# Side-chain swaps in a minibinder for YbeY

A tyrosine on a strand of the target, accompanied by two phenylalanines, gave this site its aromatic character. The target was the endoribonuclease YbeY from Burkholderiales, and its partner was a 78-residue minibinder.

Target sequence: MATELSLSVQYGVADARLPRWRLRRWVQYALAGAAGDGHAGLAGAELGLRLVGLAEGRRLNREFRGRDYATNVLTFEYGTGPDGVARGDIVVCVPVLAREAREQRKTLLDHAAHLTVHGTLHALGYDHIKAGEARRMEALETAVLARMGIADPYLAA

Starting binder: MKGLWRRLLGGRSAEDPSPEEADRLIDEAEAAVREYRRKKGVKFPVKEILSRAARELPEDEQAAVGRLIDERIKIRTS

Structure prediction before any mutation:
Amino acid sequence: MATELSLSVQYGVADARLPRWRLRRWVQYALAGAAGDGHAGLAGAELGLRLVGLAEGRRLNREFRGRDYATNVLTFEYGTGPDGVARGDIVVCVPVLAREAREQRKTLLDHAAHLTVHGTLHALGYDHIKAGEARRMEALETAVLARMGIADPYLAA
Amino acid sequence: MKGLWRRLLGGRSAEDPSPEEADRLIDEAEAAVREYRRKKGVKFPVKEILSRAARELPEDEQAAVGRLIDERIKIRTS
């Protein structure tokens, strides 16, 4: 059963490899994975996804995390309301994503899928700070990516 | 989002609300911001709009609202 998705995509920077339909597909796979893992009770998800460059990425990370550099993904978790709808904003910094893909010898698309799934799971309340939570979140990410034919991002870097 | 926090605070002081009152206040603020984004086509994160809207308040009220926002809205990275 599919979680109802309302996704708003905004391009602070444009990238022809990251059209709205592809981003939506990755988010939907993440939602389906989460539903199978224990979020089966969600009525829906209302998410914003914004693609940004280095300047905006740096500004947001400094403002909201106190770190003066652009990070790869920044997620705002607003929680699940009494209507059963989880809400969040996901910000992906495209230049950082592209650099990391090269460094990790991944295609841009595989790495973008991973970061989009990662941000979506964070918006749903998953965390990877503690070891048990990290194992659960990483296992779910790997399973979601495998269903799309994408290699395990946590194997041998 | 001119006047958002003044309306929601309703003349009350910057004193700490109960946890239930704080949750309702933040829920109302978030809903108002989402409506504003939809109507105006603004796509900035809800938390950014909430924080900027608080800048019109006196400094002590800004700090109090900031604490409520930060307690409720979690920020994650990779």

That tyrosine was target Y78, and its companions were F64 and F76. The binder met them with a helix, loops and a short strand. All structures and outcomes here came from comparing computed models, and none was measured. Each design was built on the best one so far, the incumbent.

## K47W and R76T

Binder K47 lay against target F64 and F76, while binder R76 formed salt bridges with target E77 and D127. Predicted binding strength for this pair of swaps was far lower than for the incumbent. No reliable pose emerged, so crowding by tryptophan and loss of the bridges both remained possible causes.

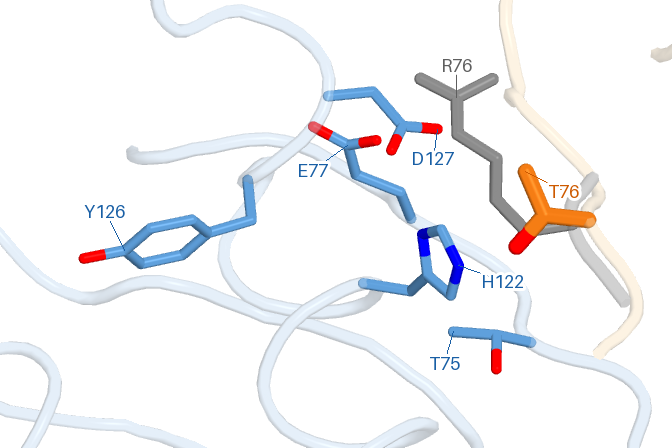
R76T, with the old side chain gray, the new one orange, and target residues including E77, H122 and D127 blue. Dashes in these pictures mark polar contacts in a single prediction; some don't hold up in repeat predictions, and the text doesn't count them.

## K74Y and S78Y

Binder K74 paired backbones with target E77, and the binder's terminal S78 hydrogen-bonded to target N72. With both tyrosines in place, the modelled binder plausibly bound about the same, and the incumbent stayed. The backbone pairing survived and binder Y78 reached target H114, L115 and H118, but binder T77 lost hydrogen bonds to target T71 and V73. Gains and losses may have cancelled.

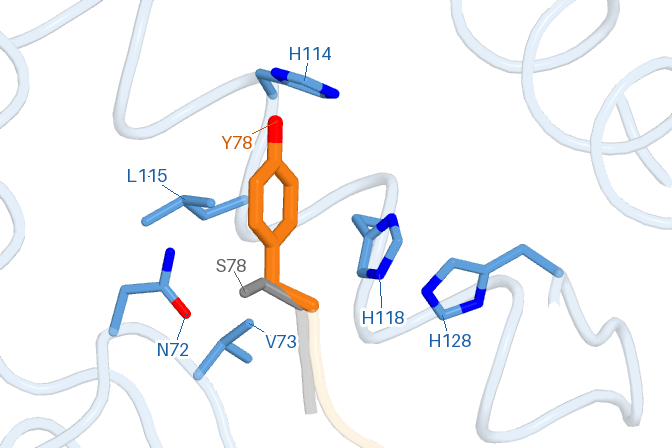
S78Y beside target N72, H114, L115 and H118.

## R34V and K43R

Binder R34 rested on target R87 despite their shared charge, and binder K43 touched target Q10. According to the prediction, this variant bound far worse than the incumbent. It could not be placed with confidence, leaving no contacts to explain why.

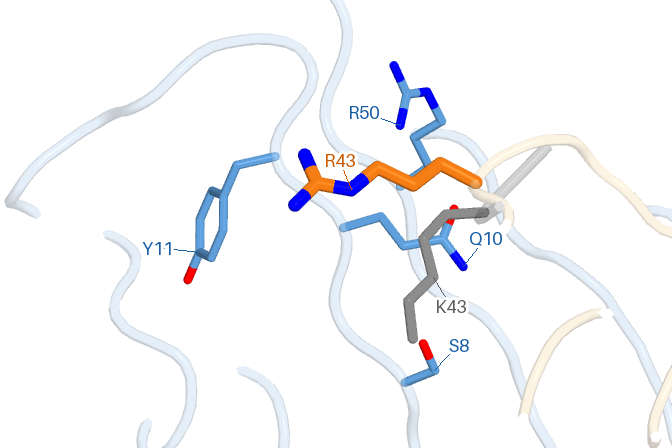
K43R near target Q10, Y11 and R50.

## R72D and S78A

Binder R72 only grazed target E77 and Y78, while binder S78 had its hydrogen bond to target N72. The variant's predicted engagement faded sharply, and its position was uncertain. Aspartate might have repelled target E77, and alanine lacked serine's hydroxyl, but the two effects could not be separated.

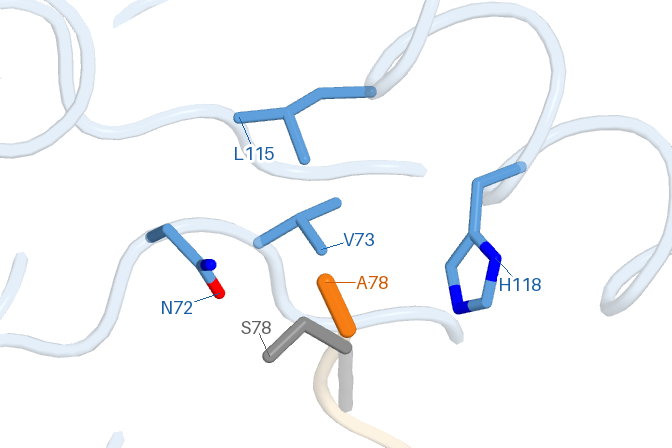
S78A with target N72, V73, L115 and H118.

## P45K and R72V

Binder P45, in a loop, nestled against target F76 and D89; binder R72 skimmed target E77 and Y78. Introduced into the incumbent, these swaps produced a large loss in computed binding, with no dependable pose. Proline restricts the backbone, so its removal may have loosened the loop.

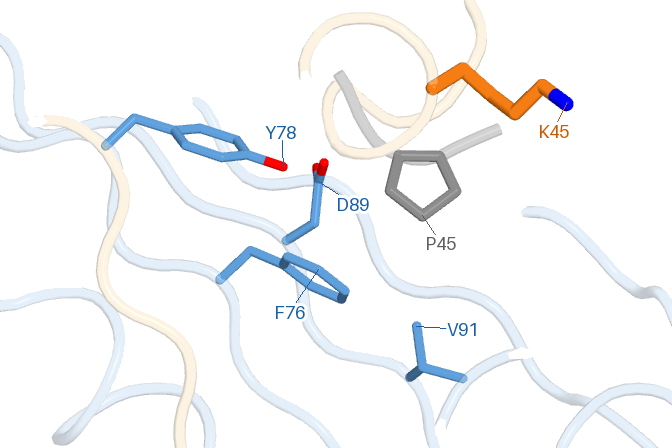
P45K among target F76, Y78, D89 and V91.

## E30W and S78W

Binder E30, on the second helix, brushed target Y78, and binder S78 bonded to target N72. In our computational screen, the two tryptophans were predicted to weaken binding greatly. Both found partners: binder W30 met target E46, Y78 and R87, and binder W78 spread as far as target H111 and L115. Yet binder R34 came off target R87, and binder T77 lost its bonds to target T71 and V73, though it gained one to H128. The added bulk apparently displaced more useful interactions.

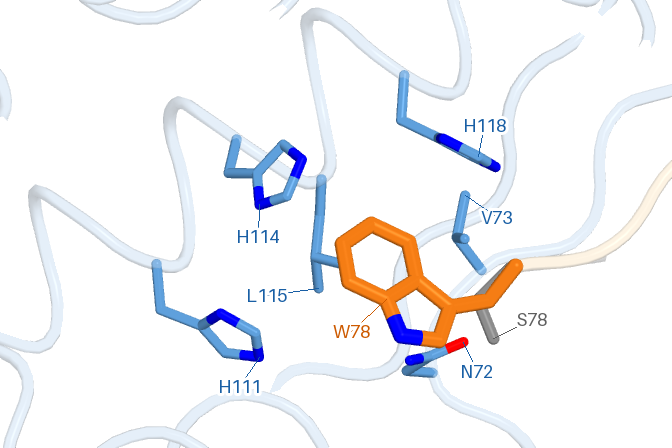
S78W with target N72, H111, H114, L115 and H118.

## R34A and R76K

Binder R34 leaned on target R87, and binder R76 bridged to target E77 and D127. Modelled binding strength seemed far lower than for the incumbent. Lysine reproduced the arginine's contacts, whereas alanine made no lasting contact. That cast suspicion on position 34, without isolating it.

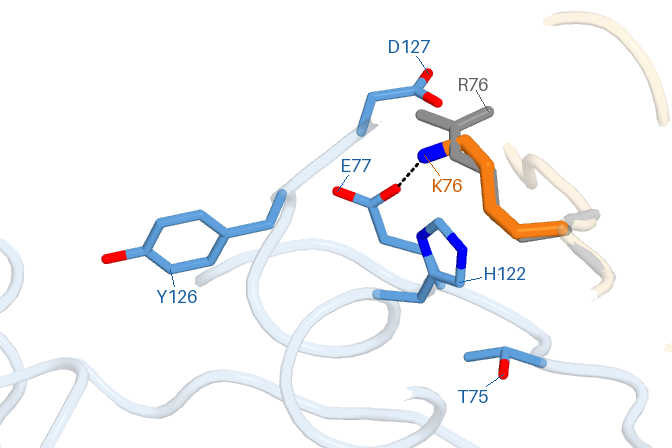
R76K beside target T75, E77, H122 and D127.

## R76L and T77L

Next to the salt bridges of binder R76, binder T77 hydrogen-bonded to target T71 and V73 and, through its backbone, to H118 and H122. With two leucines in place, the binder was expected to bind far worse. No trustworthy pose was found. Leucine can supply neither charge nor side-chain hydrogen bonds, which probably suited this polar patch poorly.

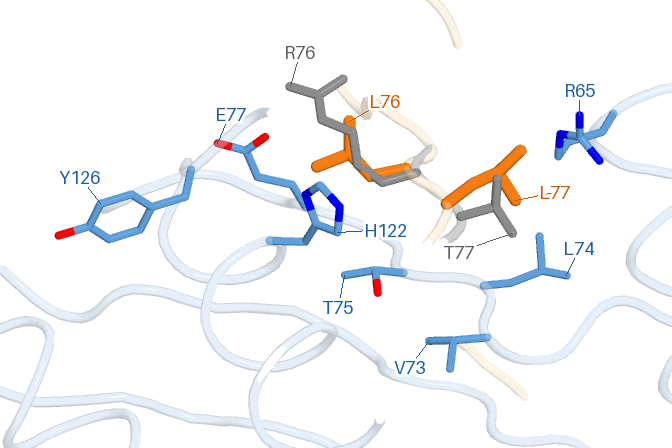
R76L and T77L near target R65, V73, E77 and H122.

## I73Y and R76V

Binder I73 sat against target Y78, and binder R76 lay on target H122 while bridging to E77 and D127. The prediction had this variant binding much worse than the incumbent. Tyrosine kept the contact with target Y78, and valine kept the backbone pairing with target T75. However, both bridges vanished, as did the bonds from binder T77 to target H118 and H122, suggesting that strand pairing alone was insufficient.

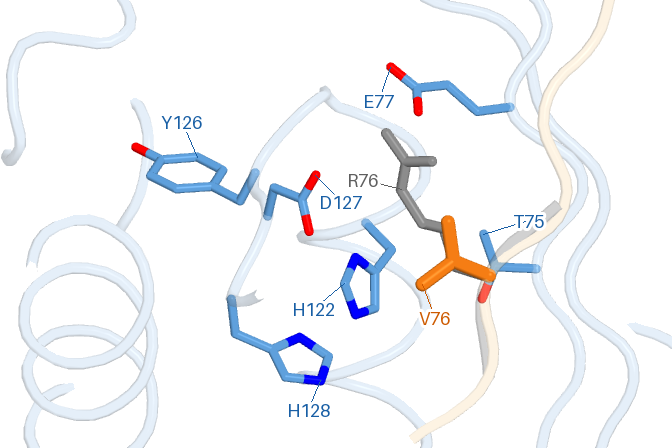
R76V with target T75, E77, H122 and D127.

## I73W and R76I

The same binder residues changed again: I73, touching target Y78, and R76, reaching target E77 and D127. Computed engagement fell steeply, and the binder had no convincing placement. A nonpolar side chain facing two acids was a plausible liability, though tryptophan could also have contributed.

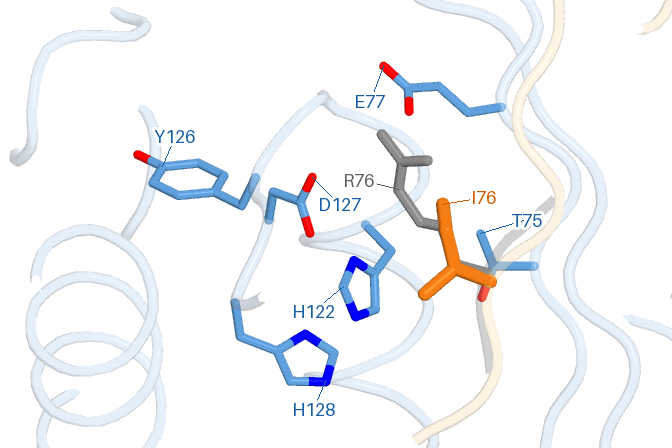
R76I near target E77, H122, D127 and H128.

## E30L and R76H

Binder E30 scarcely reached target Y78, while binder R76 engaged target E77 and D127. These swaps produced essentially no net change in predicted binding and were not kept. Leucine settled on target Y78, which also gained contacts from binder K47 and R72. Histidine traded the salt bridges for hydrogen bonds to target E77 and H122. Polar bonding may thus have substituted for charge, perhaps helped by the extra packing.

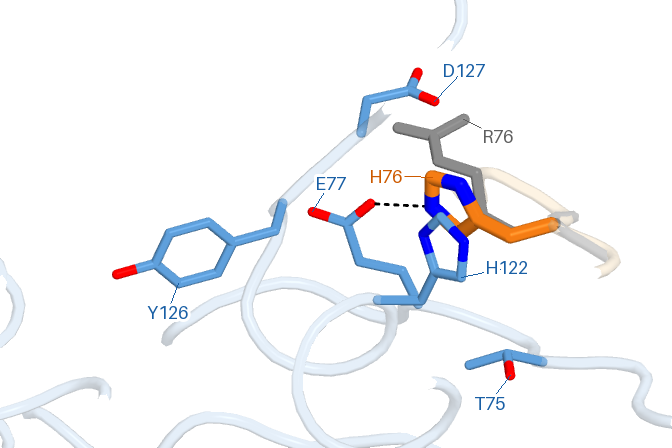
R76H beside target E77, H122 and D127.

## E48M and K74H

Binder E48, on the third helix, bridged to target R59 and touched F64, close to the like-charged E63. Binder K74 paired with the backbone of target E77. The screen predicted weaker binding. Histidine preserved the pairing, methionine lay on target L60 and F64, and binder R52 gained a bridge to target E63. Losing the bridge to target R59 may have outweighed those gains.

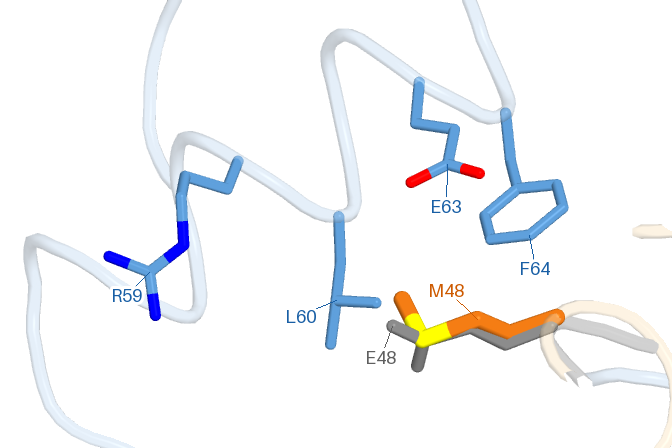
E48M among target R59, L60, E63 and F64.

## I73Y and S78K

Binder I73 contacted target Y78, and binder S78 bonded to target N72. Predicted binding strength came out far below the incumbent's. Without a credible pose, the cause stayed unresolved.

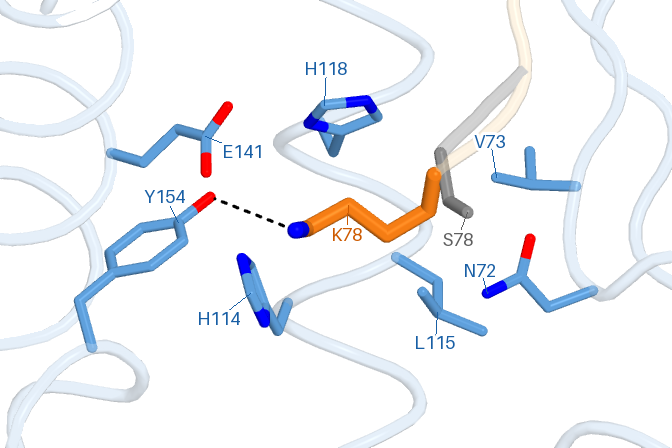
S78K with target N72, H114, H118 and E141.

## K43E and K47A

Binder K43 touched target Q10, and binder K47 lay across target F64 and F76. With these swaps in place, the modelled binder plausibly bound better, and this design became the incumbent. Glutamate kept the contact with target Q10 and added a backbone hydrogen bond to target R50. Alanine retained both phenylalanine contacts and the backbone bond to target Y78.

Nearby, binder E48, S51 and I73 gained contacts with target L60, E63 and F76, respectively, although binder T77 lost its bond to target H118. A small, uncharged residue may have let the helix sit more snugly, and an acid may have suited the neighbourhood of target R50. Neither swap could claim the credit alone.

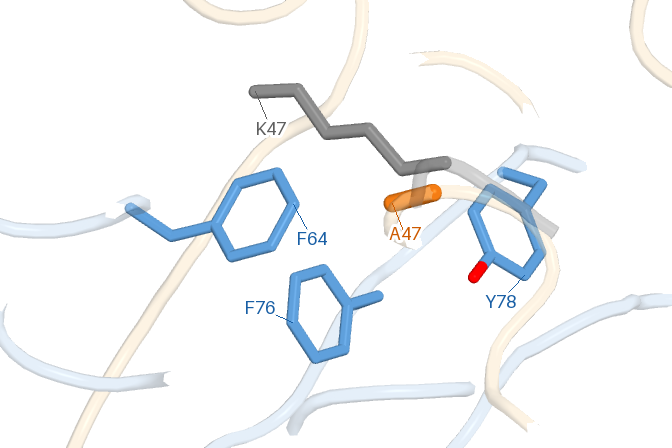
K47A against target F64, F76 and Y78.

## E59P and R76K

Binder E59 had no regular contact with the target. Binder R76 now lay on target H122 and bridged only to D127. According to the prediction, the variant bound much like the incumbent, which stayed. Proline remained out of contact, while lysine bridged to target E77 instead and bonded to the backbone of target Y126. Binder T77 regained target H118. It looked like an even exchange of polar contacts.

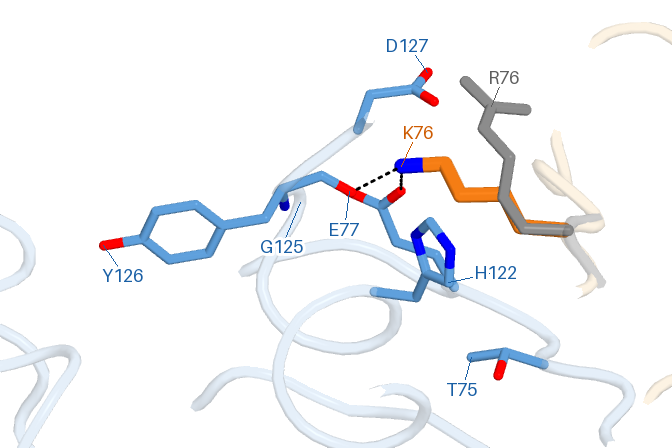
R76K near target E77, H122, Y126 and D127.

## F44G and R76K

Binder F44, in the loop, rested on target R50, and binder R76 bridged to target D127. Predicted engagement intensified, and both swaps were carried forward. Glycine made a backbone hydrogen bond to target Q10, and binder E43 exchanged its backbone bond to target R50 for a salt bridge. Lysine bridged to both target E77 and D127, and binder T77 recovered target H118.

Because R76K had made little difference alongside E59P, a loop freed to rearrange by glycine was an attractive explanation. Still, F44G was never tried alone.

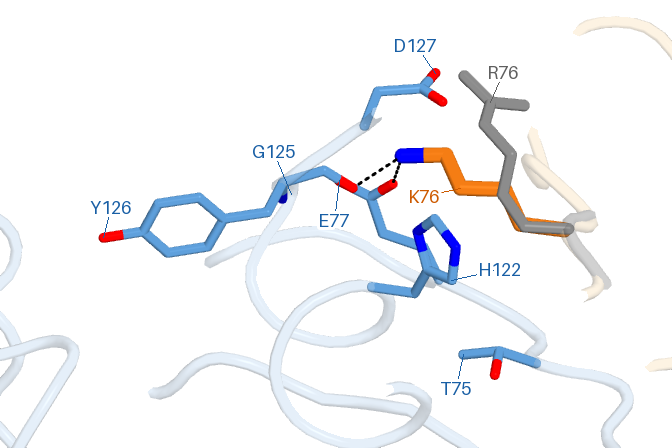
R76K with target T75, E77, H122 and D127.

## D27H and P45V

Binder D27 made no persistent contact, whereas binder P45 fitted against target F76 and D89. Introduced into the incumbent, the pair produced a large predicted loss in binding and no secure pose. This echoed the design containing P45K, again hinting that the loop depended on proline's shape.

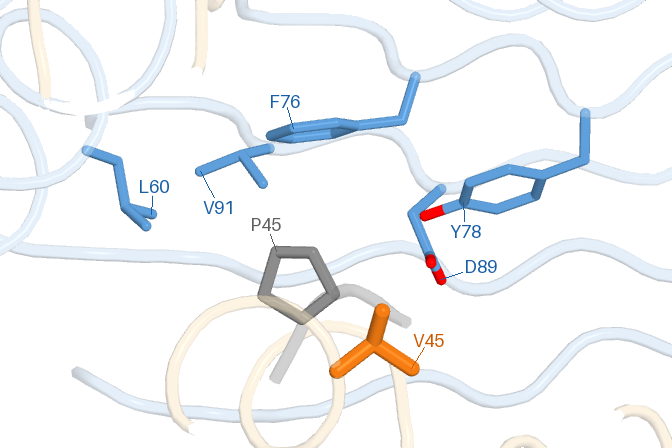
P45V, laid onto the earlier design's pose, with target F76, Y78 and D89.

## I73V and I75V

Binder I73 touched target F76 and Y78, and binder I75 sat among target F64, R65, L74 and F76. In our screen, these swaps were predicted to leave binding about unchanged, so the isoleucines stayed. The valines kept all those partners, suggesting that slightly smaller branched side chains sufficed.

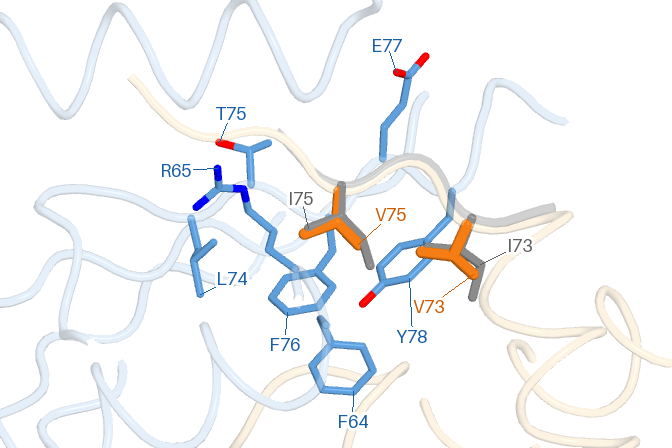
I73V and I75V beside target F64, R65, L74, F76 and Y78.

## R34P and V46L

Binder R34 lay on target R87. Binder V46 touched target Y78 and bonded through its backbone to target Y78 and D89. Computed binding strength was far lower than for the incumbent. Leucine kept valine's contacts, but proline lost target R87, and binder R37 lost its bridge to target D89. Proline may have distorted the second helix, a cost that new packing by binder E30 and I69 apparently did not repay.

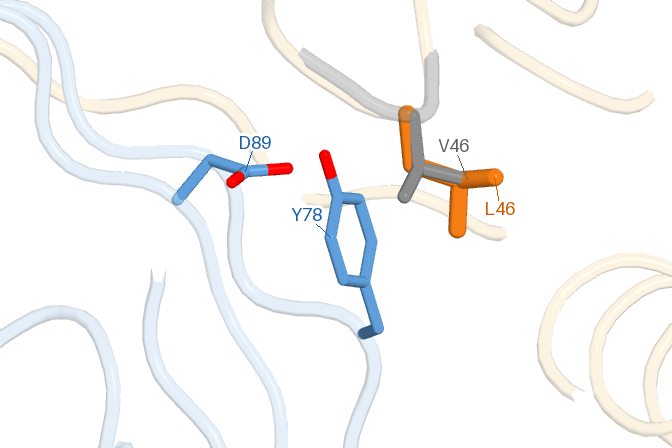
V46L with target Y78 and D89.

## K43E, F44G, K47A and R76K together

The overall best design carried these four swaps. It had a confidently modelled interface and was predicted to bind far better than the starting binder.

Final binder: MKGLWRRLLGGRSAEDPSPEEADRLIDEAEAAVREYRRKKGVEGPVAEILSRAARELPEDEQAAVGRLIDERIKIKTS

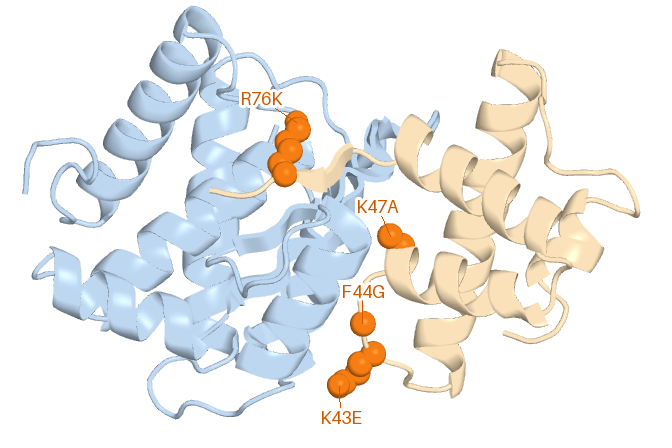
The whole final complex, with the target pale blue, the binder pale orange, and side chains that differ from the start as orange spheres.

So what did this target want? Over target F64, F76 and Y78, the predictions favored compact nonpolar binder residues: proline at 45, valine at 46, alanine at 47, and isoleucine or valine at 73 and 75. Around that patch they favored complementary charges, with binder R37, E43 and E48 facing target D89, R50 and R59, and with glycine at binder position 44.

Along the strand, the favored designs paired binder positions 74 and 76 with the backbone of target E77 and T75. They kept lysine or arginine at 76, with histidine tolerated in one pairing, followed by the small hydrogen-bonding T77 and S78.

The predictions disfavored designs that replaced binder R34 or P45, put threonine or an aliphatic residue at 76, or introduced tryptophan at the interface. Since every swap came with a partner, these preferences remained inferences. Extra bulk brought no predicted gain where it cost the binder's tail its hydrogen bonds to target T71 and V73.